The target was an isochorismatase family protein from Bacillales.

Target sequence: MDKLSLDFQKTVLLLIDLQKGIVPIPGGKEVVEKASMLIQQFRKNNGFIGFVCVDFHDGLDYLIPITDTPVRKTNRSKDWAEFVPELGVLKEDYKVIKRQWGAFFGTDLDLQLRRRGIDTIVLCGIATNIGVESTAREAFQLGYQQIFITDAMASFTQEEHEASCSYIFPKIGRIRNAQDLLLSVKENSKDENE

Starting minibinder, 88 residues: NEELERLKRRAKAAVKELSERMMAIYNGGISNDEDAMSDDSIKEMMEDLTKAREYLRRSDAAEARGEAPSSEDLARARSLLEKIEKRL

Structure prediction before any mutation:
């Protein structure tokens, strides 16, 4: 397994649904901690960052599938879709609001990445097998190279998380942990040839 | 251990139920009904469930080493699961 080498001019860090209503799942705080480390590295290297959240306009755009499971009566707090403050999201940061599991469909994400010459996605977030995997499958079909930071991901169960990491991600990209990314960035920065 | 296995099944059922509620909100399907469960309530139950599962994980590890699970850990997991189940 080769050391990771990033071209920050062609790579986006994409963070899926690190929002107040979703982070409370098991392992969610650890995901935010790892994501914060990745954010700091991308900022230091002037890399592009995409902050993705899921939200809905008015209820007519909900995803309401017919399934064999009982209907659940739930409600959302007003801040459900807000990014958690630990991420340090700035007013100027690029944000994507998705209305579905994947981050590309119905958003300007592909437009932004293409116009910036980005061909590689460093992907993390919640949930591994839902919004993260859906985004990964979209990105694969659109022709992006992908690096999955799997210790910056979580799902409702470890089994669901492991299913994506074992059966899907290896077929469409490279798996690394946050420390591997930090080490490869550190090695590249030693060159200091401006 | 029969109690450990019962608690593990109850925890698995709670995970399923809470994840389905989070998925309903994630897909947007919310309710204005007075008895609708809020994401704040789901958050609190998820925190309790995480604690309960940790106690059960420690008990599994003890059994894998040939040791008896701590009766205190099992009681703590049971108490947390009962609290969750009453709210569900």
């Amino acid at each position: 397994m080769d050391k990771l080498s990033l071209d920050f001019q062609k790579t986006v860090l994409l963070l899926i649904d690190l929002q107040k209503g979703i982070v409370p799942i098991p392992g969610g705080k650890e995901v935010v901690e790892k994501a914060s480390m990745l954010i700091q590295q991308f900022r230091k290297n002037n890399g592009f960052i995409g902050f993705v959240c899921v939200d809905f306009h008015d209820g007519l755009d909900y995803l309401i599938p017919i399934t064999d499971t009982p209907v659940r009566k739930t409600n959302r707090s007003k801040d459900w879709a807000e990014f958690v403050p630990e991420l340090g999201v700035l007013k100027e940061d690029y944000k994507v609001i998705k209305r579905q599991w994947g981050a590309f469909f119905g958003t300007d994400l592909d437009l932004q990445l293409r116009r910036r010459g980005i061909d590689t996605i460093v992907l993390c977030g919640i949930a591994t097998n839902i919004g993260v995997e859906s985004t990964a499958r979209e990105a694969f079909q659109l022709g992006y190279q992908q690096i999955f930071i799997t210790d910056a991901m979580a799902s409702f169960t470890q089994e669901e998380h492991e299913a994506s990491c074992s059966y899907i991600f290896p077929k469409i990209g490279r798996i690394r942990n946050a420390q591997d990314l930090l080490l490869s960035v550190k090695e590249n920065s030693k060159d200091e040839n401006e | 251990n029969e109690e450990l296995e019962r608690l593990k099944r109850r925890a698995k059922a709670a995970v399923k139920e809470l994840s389905e509620r989070m998925m309903a909100i994630y897909n947007g399907g919310i309710s204005n009904d007075e008895d609708a469960m809020s994401d704040d309530s789901i958050k609190e139950m998820m925190e309790d469930l995480t604690k309960a599962r940790e106690y059960l994980r420690r008990s599994d590890a003890a059994e894998a080493r040939g040791e008896a699970p701590s009766s205190e850990d099992l009681a703590r997991a049971r108490s947390l699961l009962e609290k969750i189940e009453k709210r569900l």

The structures and binding outcomes described here are all computer predictions, not measurements.

## Trial 1: A36L/D40E/T50S

A36L/D40E/T50S weakened predicted binding sharply. In the starting design, the first baseline, Ala36 sat in the loop between the binder's first two helices and rested against target Lys73 and Thr74. Leucine kept neither contact, and loop neighbour Ile30 came off target Asn75 and Arg76. The two helix 2 substitutions gave up only glancing contacts with target Ser77 and Pro26. Leucine may have been too bulky for its spot, though its effect wasn't isolated.

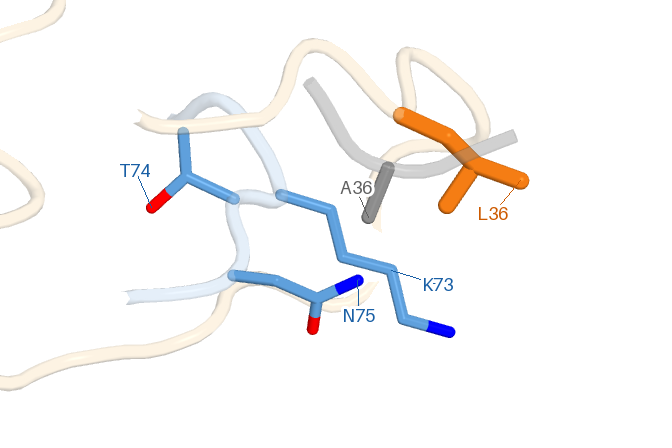
A36L beside target Lys73, Thr74 and Asn75, with the old side chain in gray, the new one in orange and target residues in blue. These views use one predicted model apiece and draw its polar contacts as dashes; the text follows the consensus of the predictions, so the two can differ.

## Trial 2: D33E/D35E/A36V

For D33E/D35E/A36V, predicted binding was down. Both loop aspartates had formed salt bridges with target Lys73, and neither glutamate did, suggesting that reach mattered as well as charge. Val36 settled against target Thr74 and Asn75 instead of Lys73 and Thr74, while binder Ser31 lost its backbone hydrogen bond to Thr74.

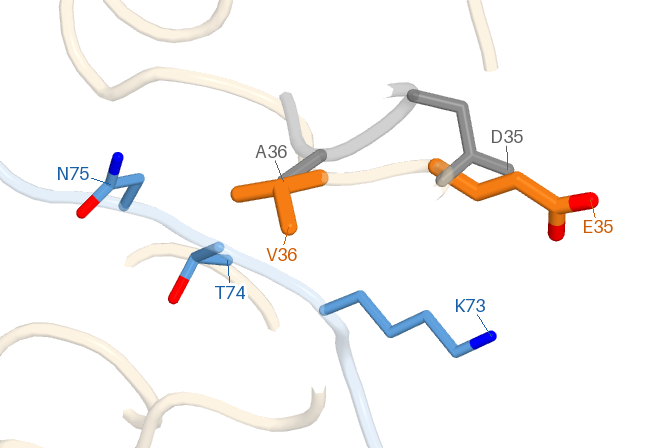
A36V and D35E with target Lys73, Thr74 and Asn75.

## Trial 3: M46N

The predicted effect of M46N was that binding got neither stronger nor weaker. Met46 on helix 2 had lain against target Ile25 and Pro26, whereas the shorter, polar asparagine only grazed that patch. This hydrophobic contact appeared dispensable, and the baseline stayed as it was.

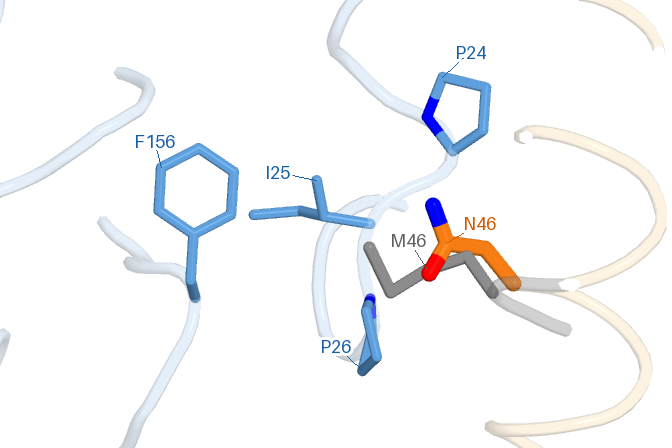
M46N with target Pro24, Ile25, Pro26 and Phe156.

## Trial 4: I30A/D33Y/A36E

The binding prediction for I30A/D33Y/A36E was a loss. Trimming loop residue Ile30 to alanine removed its packing against target Tyr62, Asn75 and Arg76. Tyr33 still leaned on target Lys73 but had no charge for the salt bridge, and Glu36 kept Lys73 while losing Thr74. Any of the three could have contributed.

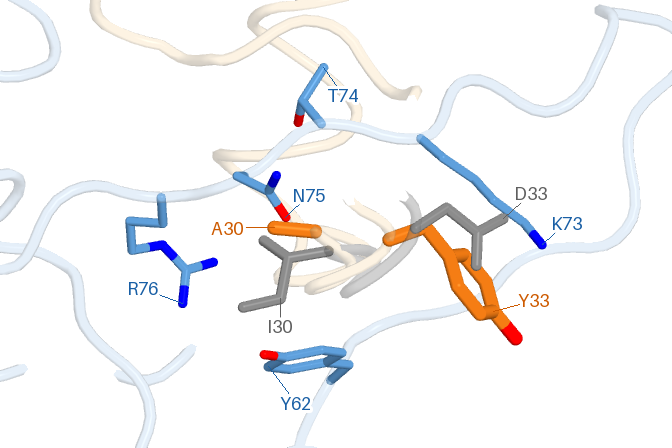
I30A and D33Y with target Tyr62 and Lys73 through Arg76.

## Trial 5: I42P

I42P was predicted to weaken binding severely. Ile42 had only brushed target Thr74, and proline's contacts were just as faint. The losses came elsewhere: binder Arg21, Met22 and Ile30 came off target Thr74, Ile25 and Tyr62, respectively. Proline cannot donate a helical backbone hydrogen bond, so it probably distorted helix 2 and shifted the surrounding structure.

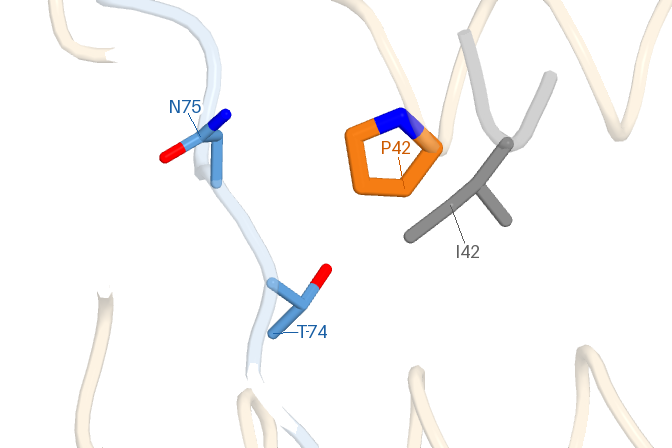
I42P with target Thr74 and Asn75.

## Trial 6: R21N/Y26N/N27E

With R21N/Y26N/N27E, all on helix 1, computed binding was far down. Tyr26 had nestled among target Ile22, Val54, Trp101 and Ile130 while hydrogen bonding to Asp17 and Lys98, a site well suited to an aromatic ring with a polar tip. Asparagine reproduced none of this.

Glu27 lost Asn27's hydrogen bonds to target Trp101 and the Leu63 backbone, and Asn21 only skimmed target Arg72 and Thr74, where arginine had packed. Losing the tyrosine looked costly, but its share couldn't be separated.

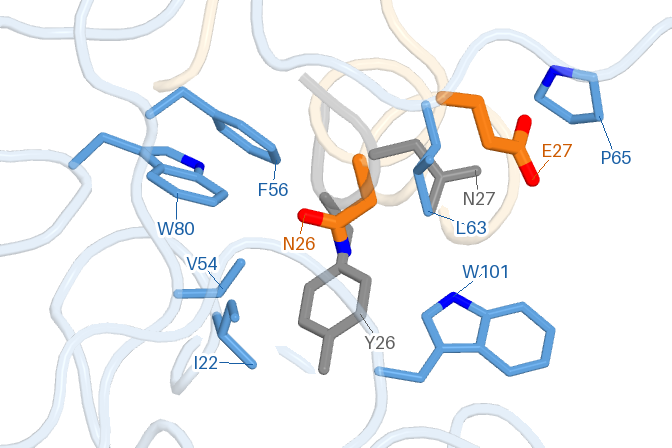
Y26N and N27E amid target Ile22, Val54, Phe56, Leu63, Trp80 and Trp101.

## Trial 7: R53Y

The expected effect of R53Y was stronger binding. Arg53 on helix 2 had hardly reached target Pro26 and Phe156, whereas tyrosine packed against Pro26, plausibly because aromatic rings sit well on proline. Binder Val15 also gained contact with target Thr157, and binder Met46 with target Phe156. This design became the baseline.

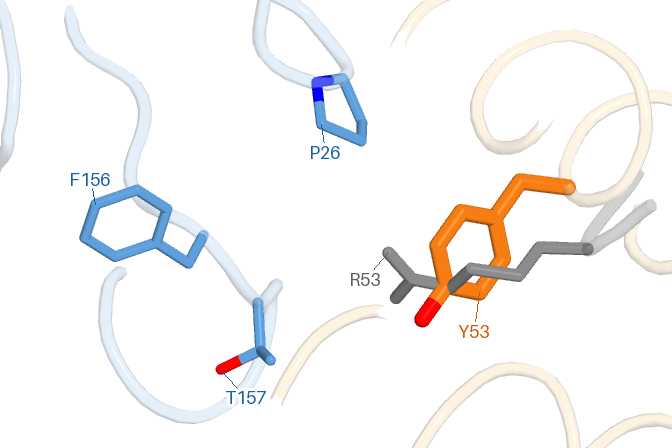
R53Y with target Pro26, Phe156 and Thr157.

## Trial 8: Y53M

The modelled binding call for Y53M was no real change. Methionine also covered target Pro26, although the contacts just gained by binder Val15 and Met46 dropped away, as did a baseline salt bridge from binder Lys12 to target Glu159. Position 53 therefore seemed to need nonpolar surface more than a ring specifically. Tyr53 stayed.

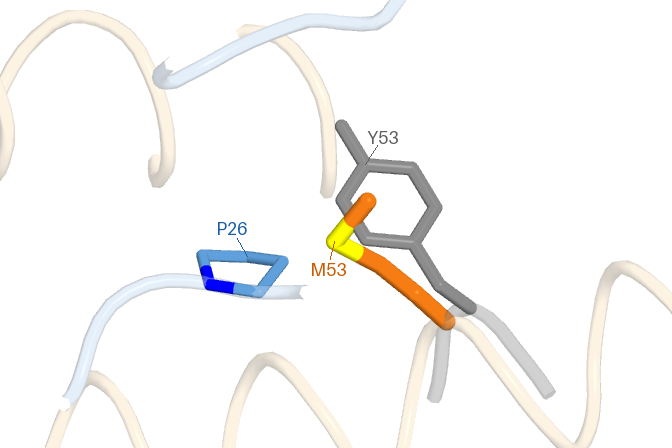
Y53M next to target Pro26.

## Trial 9: T50V

T50V had no appreciable effect on predicted binding and wasn't kept. In this baseline, Thr50 on helix 2 rested on target Pro26, and the similarly shaped valine did too, so the hydroxyl seemed unimportant. Binder Lys12 and Val15 again let go of target Glu159 and Thr157 at no evident cost.

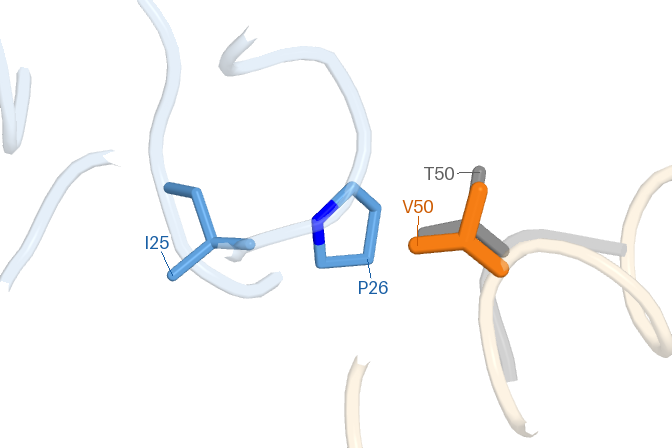
T50V with target Ile25 and Pro26.

## Trial 10: S19V/M23Q/Y26A

For S19V/M23Q/Y26A, predicted binding was steeply down. Along helix 1, Val19 preserved serine's contact with target Phe156. Gln23 also held Phe156 but lost methionine's packing against target Trp101 and Ile130. Ala26 touched target Trp80 and gave up all of tyrosine's interactions, and binder Asn27 lost its backbone bond to target Leu63. As in trial 6, uncovering the hydrophobic surface around Trp101 was a likely cause.

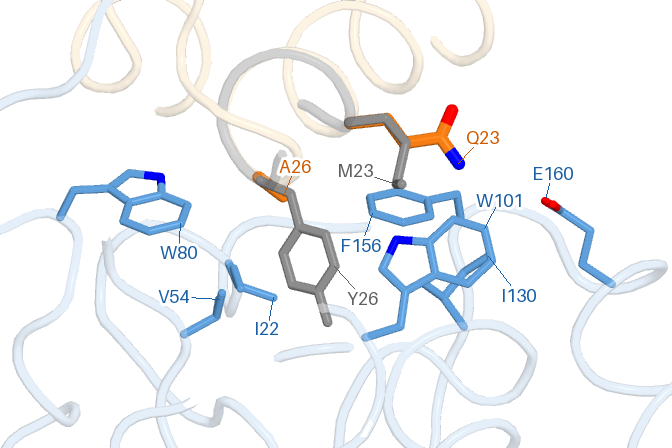
Y26A and M23Q amid target Ile22, Val54, Trp80, Trp101, Ile130 and Phe156.

## Trial 11: V15L/S19D/A36L

The predicted effect of V15L/S19D/A36L was much weaker binding. No reliable bound arrangement emerged, so there were no new contacts to interpret. Previously, Val15 and Ser19 on helix 1 had both met target Phe156, and Ala36 had met target Lys73 and Thr74. A charge beside that phenylalanine or crowding in the loop might have been responsible.

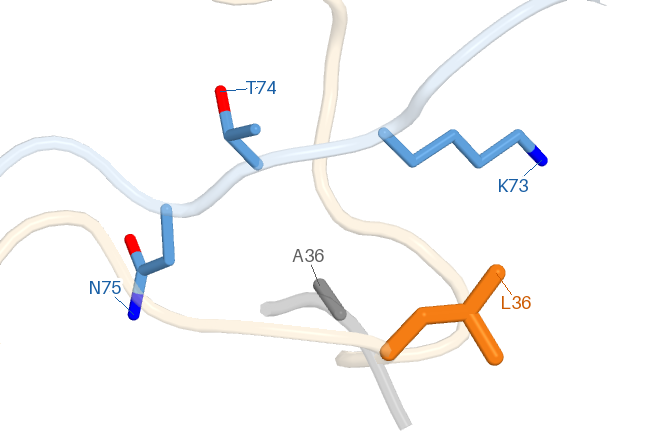
A36L with target Lys73, Thr74 and Asn75.

## Trial 12: V15L/S31H/M46F

The binding prediction for V15L/S31H/M46F was essentially no change. Leu15 kept target Phe156 and traded Thr157 for Pro26, while Phe46 added Pro26 to methionine's contacts. In the loop, His31 retained the backbone bond to target Thr74 and added one to Asn75, but binder Gly28 lost its bond to target Tyr62. The baseline stood. Since V15L was tolerated here, S19D and A36L became the likelier culprits in trial 11.

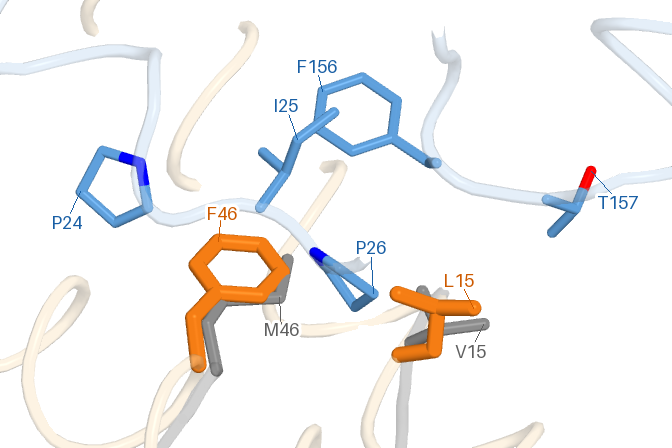
M46F and V15L with target Pro24, Ile25, Pro26, Phe156 and Thr157.

## Trial 13: I42T

I42T weakened computed binding. Threonine lost isoleucine's marginal contact with target Thr74, binder Asp40 came near the like-charged target Asp79, and binder Lys12 and Gly28 lost their links to target Glu159 and Tyr62. Taken with I42P, this suggested that Ile42 helped hold the binder in shape despite scarcely meeting the target.

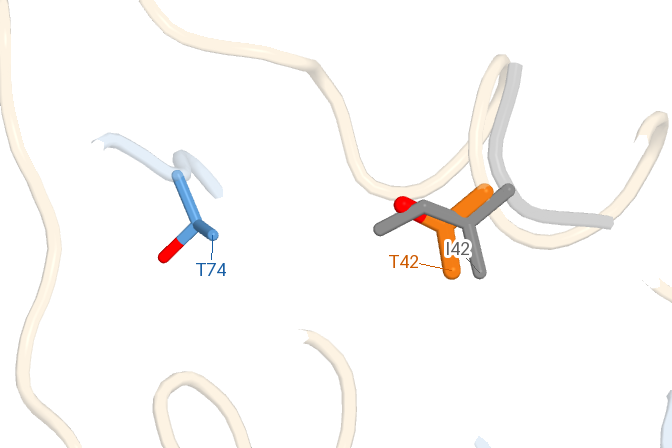
I42T near target Thr74.

## Trial 14: E20Y/R21F/D33N

With E20Y/R21F/D33N, predicted binding was flat, and nothing was carried forward. Phe21 packed against target Arg72 and Thr74 as arginine had, without placing a positive charge beside Arg72. Tyr20 lay against target Thr69 and Arg72 but forfeited glutamate's salt bridge to the latter, and Asn33 lost target Lys73 altogether. Relief of repulsion may have offset the missing salt bridges.

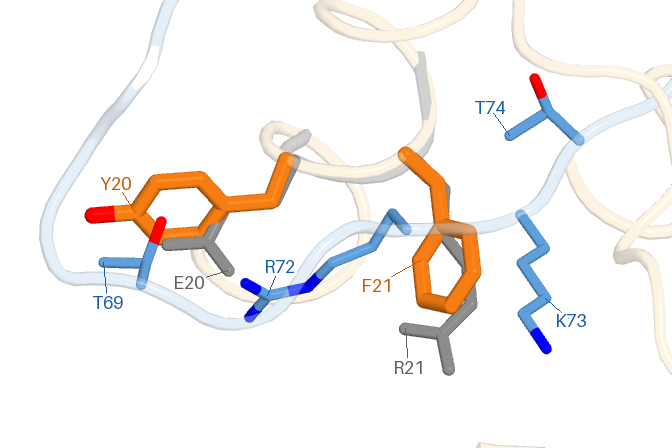
R21F and E20Y with target Thr69, Arg72, Lys73 and Thr74.

## Trial 15: N27W/G28L/G29N

The expected effect of N27W/G28L/G29N was far weaker binding. At the end of helix 1, tryptophan lost Asn27's hydrogen bonds to target Leu63 and Trp101 and only grazed Tyr62 and Ile64. Neither glycine replacement found a lasting partner, and Gly28's backbone bond to target Tyr62 disappeared. Binder Met23 and Tyr26 also slipped off target Ile130 and Ile22, respectively, so the added bulk probably changed how the helix sat.

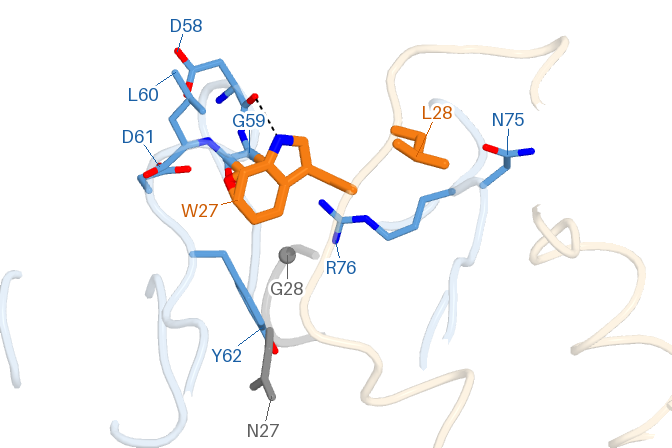
N27W and G28L with target Asp58 through Tyr62, Asn75 and Arg76, the old binder overlaid on the new pose.

## Trial 16: R21F/G29H/I30S

The modelled binding call for R21F/G29H/I30S was a gain, and all three were kept. Phe21 again removed the like charge beside target Arg72 while preserving the packing, this time with binder Glu20 and Asp33 still in their salt bridges. Binder Glu17 and Ala24 gained packing against Arg72, and binder Leu49 against target Pro26.

Where Gly29 had made only faint contacts, His29 lay against target Val71 and formed a backbone hydrogen bond with Thr74. Ser30 surrendered isoleucine's packing against target Tyr62, Asn75 and Arg76. Better charge matching and the new contacts plausibly outweighed that loss, though no substitution was tested alone.

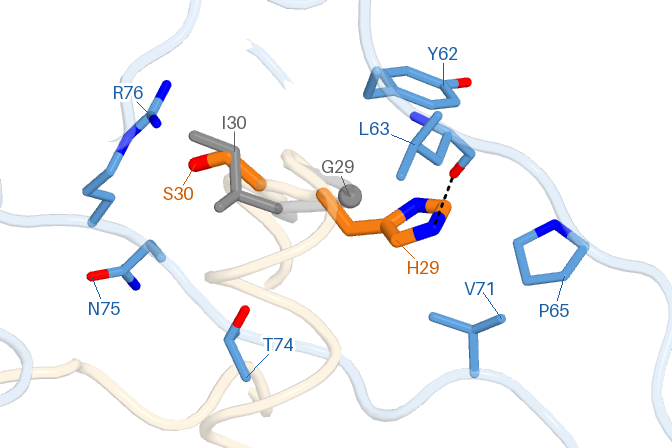
G29H and I30S amid target Tyr62, Val71, Thr74, Asn75 and Arg76.

## The final design and what the predictions favored

The best design came from trial 16 and carried R21F/G29H/I30S/R53Y. Its interface was confidently modelled, and it was predicted to bind better than the start.

Final sequence: NEELERLKRRAKAAVKELSEFMMAIYNGHSSNDEDAMSDDSIKEMMEDLTKAYEYLRRSDAAEARGEAPSSEDLARARSLLEKIEKRL

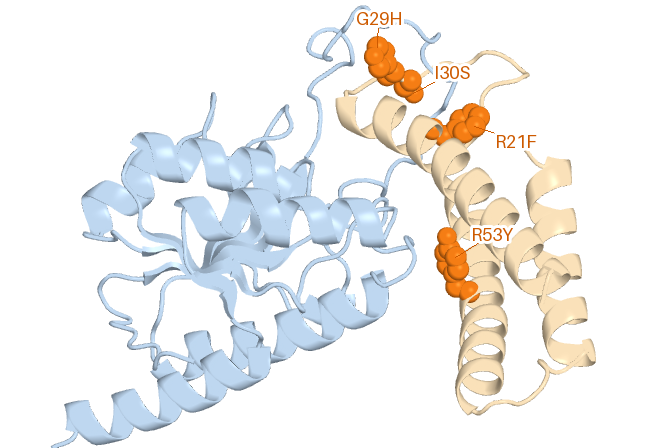
The whole final complex, with the target in pale blue, the binder in pale orange and the R21F/G29H/I30S/R53Y side chains as orange spheres.

The predictions favored keeping three helix 1 residues: hydrophobic Met23 against target Trp101, Ile130 and Phe156, Tyr26 reaching target Asp17 and Lys98, and compact Asn27 bonding to target Leu63 and Trp101. Every trial that disturbed this group fared far worse, though always with several substitutions at once.

Along the target's loop from Val71 to Ser77, they favored acidic binder residues facing the positive charges, with Glu17 and Glu20 at Arg72 and short aspartates at positions 33 and 35 at Lys73. The best design also had a neutral aromatic at binder position 21, histidine at 29 and a small alanine at 36. Over target Pro26, tyrosine or methionine suited binder position 53, while positions 46 and 50 tolerated the changes tried.

The predictions argued most directly against proline or threonine in place of binder Ile42. More tentatively, they disfavored enlarging binder Ala36, crowding the turn at positions 27 to 29 all at once, and putting a charge at position 19 beside target Phe156.